# A nanobody meets a DM2 domain

Our target was a DM2 domain-containing protein from Marchantiales, an order of liverworts.

Here is its sequence: MVLPAVKAAAAAAAKAAKKAAPKVPKAPGAVGSHGLTKAFTVSPALKKFVGTAEISRTETMKKLWAYIKDKNLQDPMAKREIVCDETLKQLFPEKERINFLEIPRLLSAHFPKKGQS

And here is the starting nanobody: QVQLVESGGGLVQAGGSLRLSCAASRSISKIQVMGWYRQAPGKQRELVADISDDGSTKYADSVKGRFTIARDNAKNTAYLQMNSLKPEDTAVYYCNAMVEYPYIYALWGQGTQVTVSS

Let's look at the site, numbering each chain sequentially rather than by an antibody scheme. The target's helices presented hydrophobic M61, W65, F100 and L101 alongside K62 and K69, while its loops supplied Q74, K79 and R80. Every structure and binding outcome here was computed, not measured.

## 1. E100W

We began in CDR3, where binder E100 formed a salt bridge with target K69. Versus the starting design, the E100W variant was probably the weaker binder. Tryptophan settled against target W65, but apparently could not make up for the missing charge pair and a lost contact with target K62.

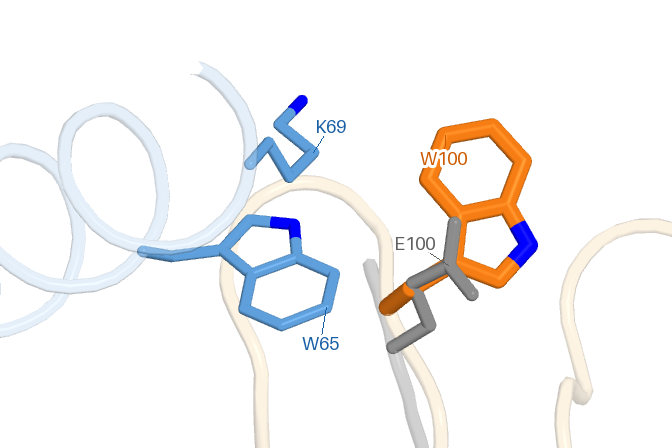
E100W is shown near target W65 and K69, with the old side chain gray, the new one orange and target residues blue. Each close-up shows one of several predicted models, with close polar atoms joined by dashes; the description keeps to bonds found in a majority of the models.

## 2. I104V+Y105F

Binder I104 rested on target W65 and F100, while its neighbor Y105 only grazed the latter. Against the starting design, predicted binding was a tie. Valine kept both partners and phenylalanine remained peripheral. Neither change was kept.

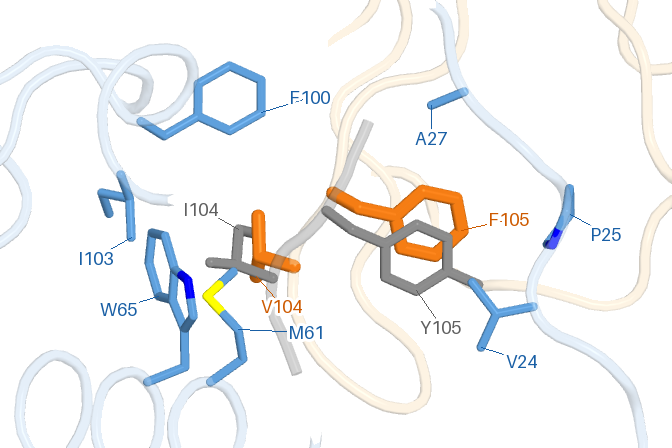
I104V+Y105F is shown with target residues including A27, W65 and F100.

## 3. D54E+P102Q

Binder D54, in CDR2, paired with target K79, and P102, in CDR3, lay against target K62. Together, the changes made the nanobody a better predicted binder, and this variant became the current lead. Both new residues kept the same partners in a shifted pose. Longer reach or a freer backbone may have helped, but we cannot credit either change alone.

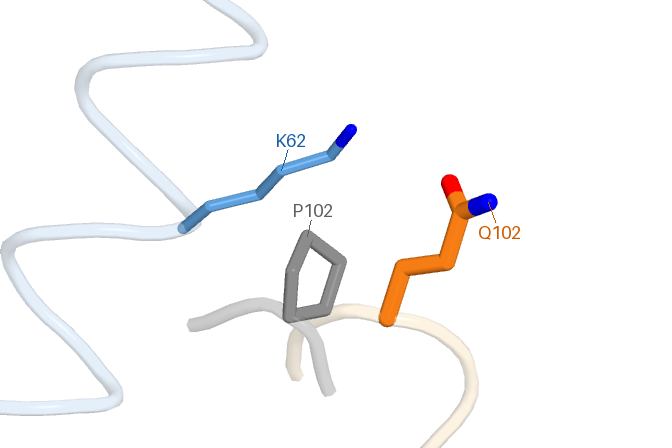
P102Q is shown beside target K62.

## 4. S56E+E100I

Binder S56, in CDR2, brushed target M77, while binder E100 bridged to target K69. Predicted binding after these changes was weaker. The new glutamate found no stable partner, and isoleucine leaned on target W65. Losing the salt bridge was a plausible cause, though S56E may have contributed.

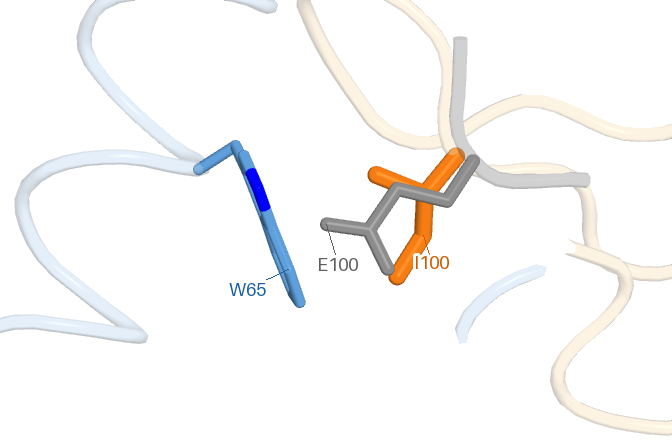
E100I appears near target W65, with the old binder overlaid on the new pose.

## 5. I104L

Back to binder I104, seated on target W65 and F100. Versus the current lead, the leucine variant was probably an equally good binder, so the lead stood. Leucine preserved both contacts. Binder E100 gained packing and a hydrogen bond with target W65, perhaps offsetting the loss of binder E54's salt bridge.

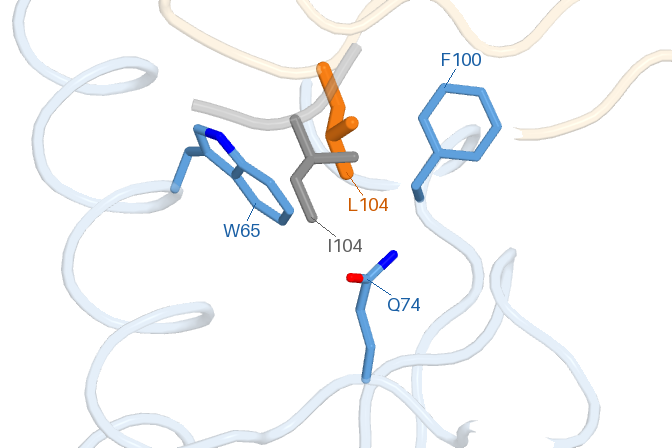
I104L is shown among target W65, Q74 and F100.

## 6. I104L+Y105L

This variant replaced both binder I104, on the target's aromatic pair, and binder Y105, which skimmed target F100. The computed comparison was a tie, leaving the lead unchanged. The leucines made much the same contacts as their predecessors. Hydrogen bonds appeared elsewhere, to target W65 and K62, without evident benefit.

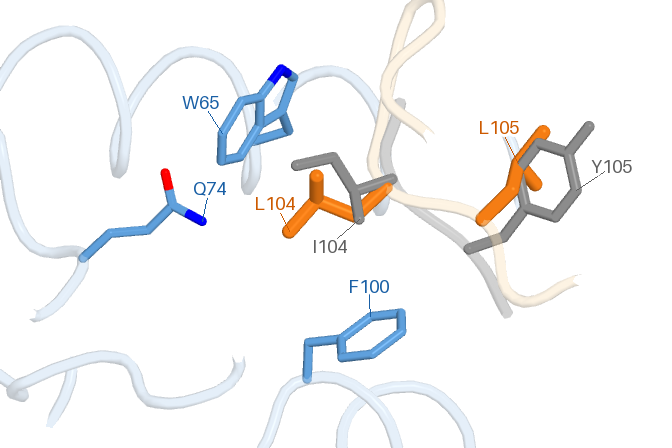
I104L+Y105L is shown with target W65, Q74 and F100.

## 7. I104V

Here binder I104, still against target W65 and F100, was shortened by one carbon. That made the nanobody a better predicted binder, and I104V joined D54E+P102Q in the current lead. Valine touched the same two rings, so perhaps its smaller size allowed a more comfortable pose. Notice that it had only tied in variant 2, alongside Y105F and on a different background.

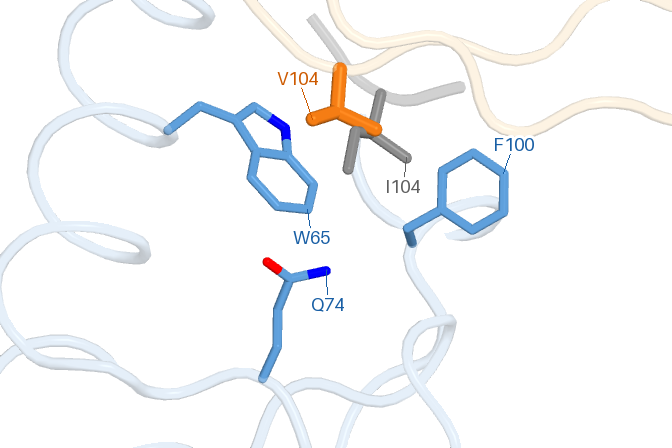
I104V is shown among target W65, Q74 and F100.

## 8. V104F

Next, binder V104, spanning target W65 and F100, became phenylalanine. Modelled binding was weaker. The ring kept target W65 but lost target F100, suggesting that it was too bulky to sit against both.

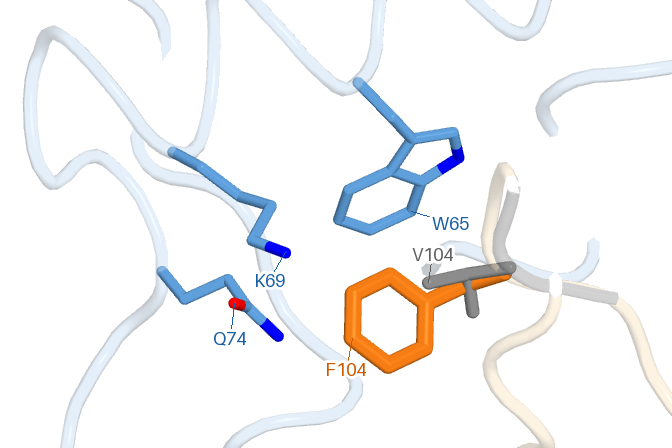
V104F appears near target W65, K69 and Q74, with the old binder overlaid on the new pose.

## 9. Y103W+Y105G

Binder Y103 lay across target M61, K62 and W65, and binder Y105 now rested on target P28. Versus the current lead, this variant was probably a far weaker binder. Tryptophan added target T58 to its contacts, while glycine lost target P28. The larger ring, the lost packing or a floppier loop could each have been responsible.

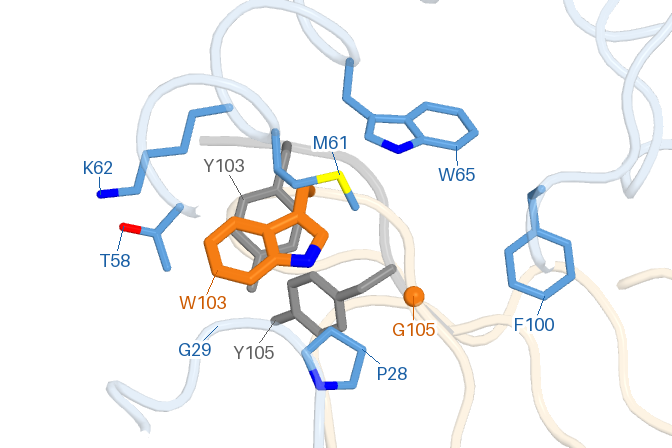
Y103W+Y105G is shown with target residues including P28, T58, M61, K62 and W65.

## 10. V104M+A106W

Binder V104 and A106 shared target F100, with the valine also touching target W65. In predicted binding, the advantage went heavily to the current lead. Methionine kept both rings, and tryptophan additionally reached target A11, L101 and P104. However, binder Q102 slipped off target K62, and binder Y103 off target M61. The added bulk may have unseated CDR3.

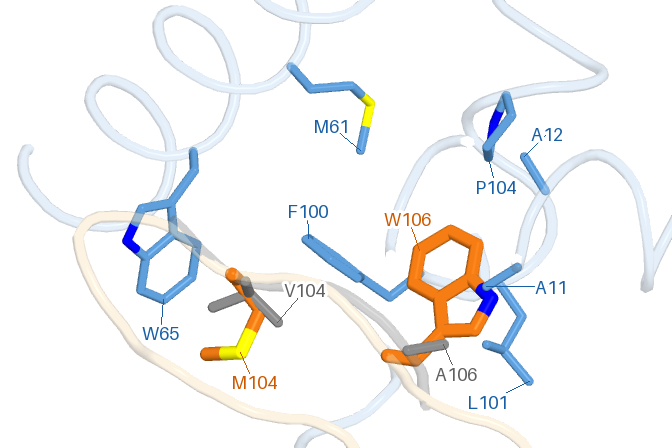
V104M+A106W appears near target A11, W65, F100, L101 and P104, with the old binder overlaid.

## 11. Q32N

Turn now to CDR1, where binder Q32 hydrogen-bonded to target Q74. Relative to the current lead, Q32N made a poorer predicted binder. Asparagine lost that bond and merely brushed target K69. It offered the same amide, but presumably fell one carbon short.

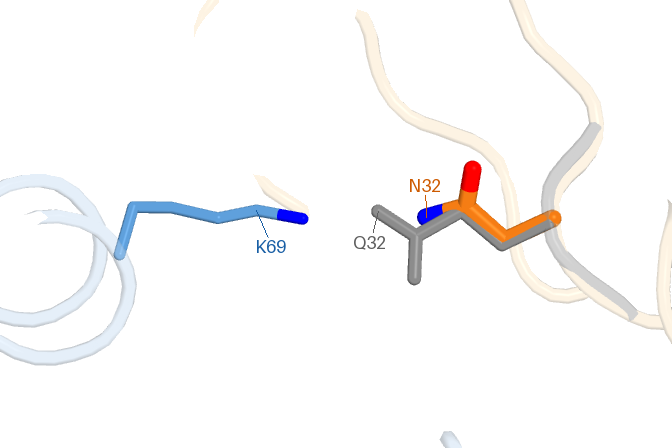
Q32N appears near target K69, with the old binder overlaid.

## 12. V33F

Next door, binder V33 sat against target R80. Computed binding after V33F was much weaker. Phenylalanine touched both target K79 and R80, but binder M98 lost its contact with that lysine. The ring may have crowded a closely fitted region.

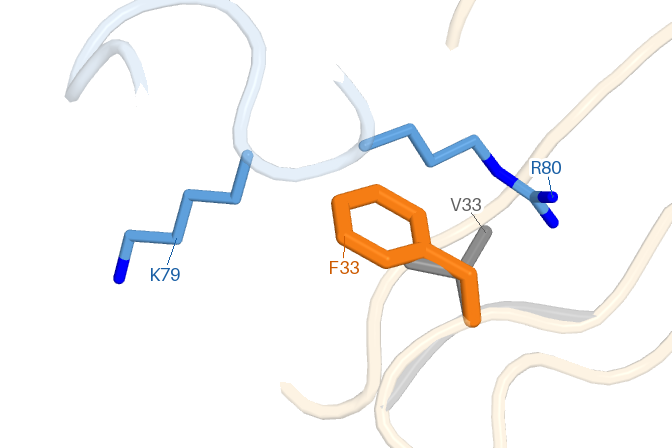
V33F appears beside target K79 and R80, with the old binder overlaid.

## 13. G35D+E100F

Binder G35 scarcely reached target R80, while binder E100 paired with target K69. Versus the current lead, this variant was probably a far weaker binder. No reliable pose emerged, so contacts cannot explain the result. Removing the salt bridge and forcing a charge into glycine's small space were both possible causes.

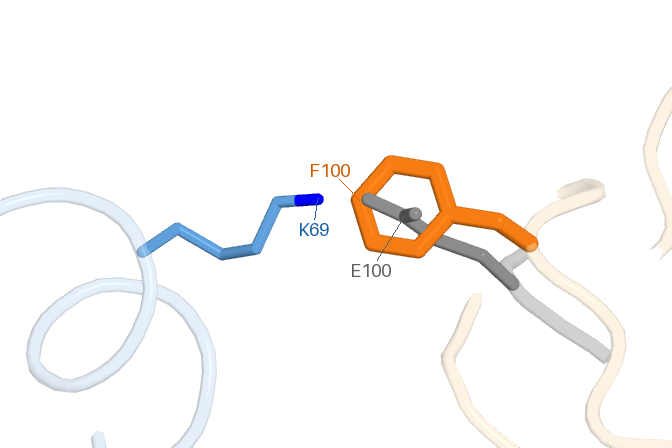
E100F appears near target K69, with the variant overlaid on the earlier design's pose.

## 14. V104L+A106G

We returned to binder V104, on target W65 and F100, and binder A106, on the latter. The predicted advantage lay with the current lead, by a wide margin. Leucine held only target W65, glycine made glancing contacts, and binder E54 lost its salt bridge. Uncovering target F100 likely contributed.

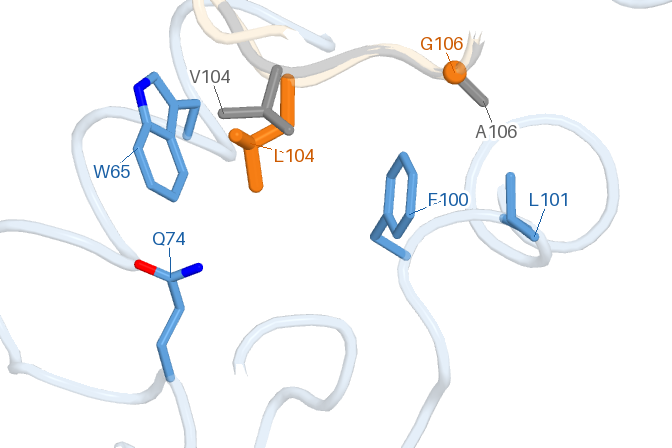
V104L+A106G appears near target W65, F100 and L101, with the old binder overlaid.

## 15. Y103D

Binder Y103 covered target M61, K62 and W65. Changing it to aspartate made the nanobody a much poorer predicted binder. All three partners remained, so their identities don't explain the drop. Despite the nearby lysine, a small charged group probably suited this largely greasy patch less than a broad ring.

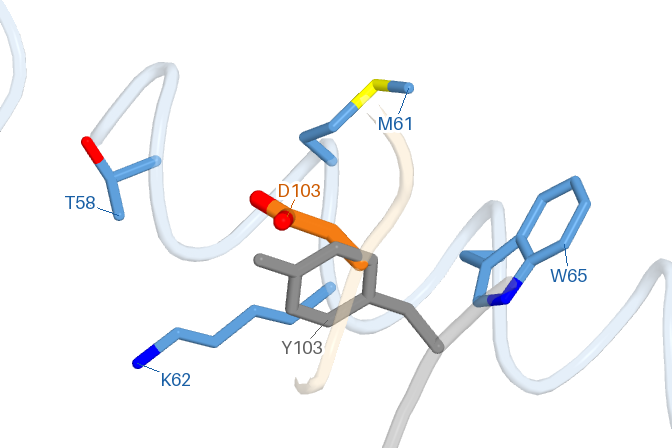
Y103D is shown with target T58, M61, K62 and W65.

## 16. V33I

Binder V33, lying against target R80, gained a single carbon. Predicted binding was weaker. Like phenylalanine, isoleucine reached target K79 as well as R80. Its smaller penalty fitted the idea of limited room here.

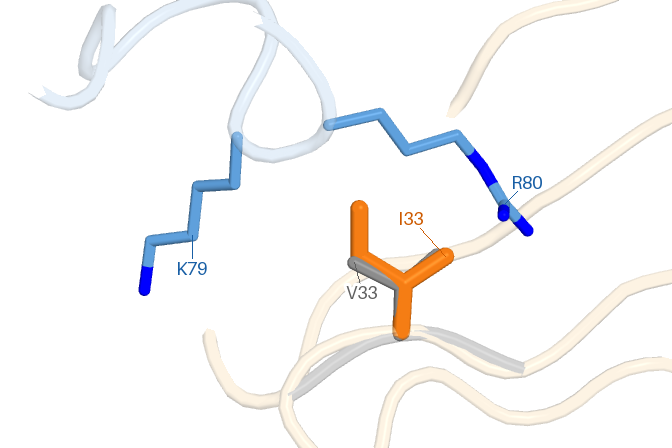
V33I appears beside target K79 and R80, with the old binder overlaid.

## 17. V104P+A106G

Binder V104 and A106 together covered target W65 and F100. Versus the current lead, this variant was probably a much weaker binder. Proline moved to target M61, glycine hardly met target F100, and binder Q102 and Y103 both left target K62. The two changes may have reshaped the loop's backbone.

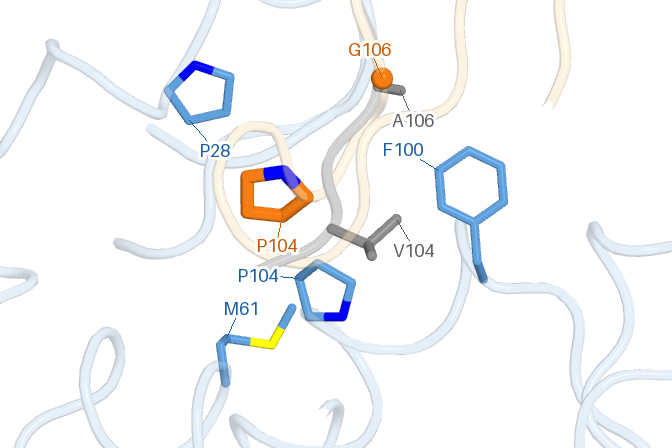
V104P+A106G appears near target P28, M61, F100 and P104, with the old binder overlaid.

## What the predictions favored

The best design was variant 7, carrying D54E+P102Q+I104V. It was predicted to bind far better than the start, with moderate confidence in its modelled interface.

Here is its sequence: QVQLVESGGGLVQAGGSLRLSCAASRSISKIQVMGWYRQAPGKQRELVADISDEGSTKYADSVKGRFTIARDNAKNTAYLQMNSLKPEDTAVYYCNAMVEYQYVYALWGQGTQVTVSS

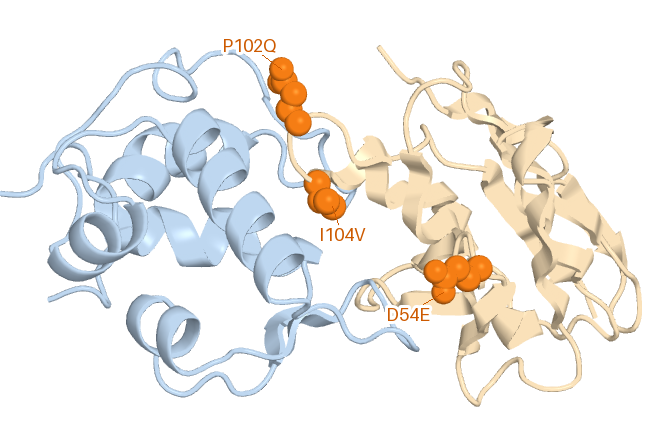
The final complex is shown with the target pale blue, the binder pale orange and the changed side chains as orange spheres.

So what did this target want? First, the predictions favored acidic partners for its positive charges: binder D50 for target R80, binder D53 and E54 for target K79, and binder E100 for target K69. Binder Q32 supplied an amide long enough to reach target Q74, and binder N96 hydrogen-bonded to target R80.

Second, they favored closely fitted packing. On the binder, that meant aromatic Y103 over target M61, K62 and W65, compact V104 and A106 against target F100, and small V33 beside target R80. Binder M98 and W108 added packing, though neither was varied.

The predictions argued against trading binder E100 for a hydrophobic residue, shortening Q32, enlarging V33, making position 103 acidic or putting phenylalanine at 104. Glycine substitutions in CDR3 also fared poorly, though they only came paired with other changes. Above all, the predictions favored side chains that fitted their place over ones that simply touched more of the target.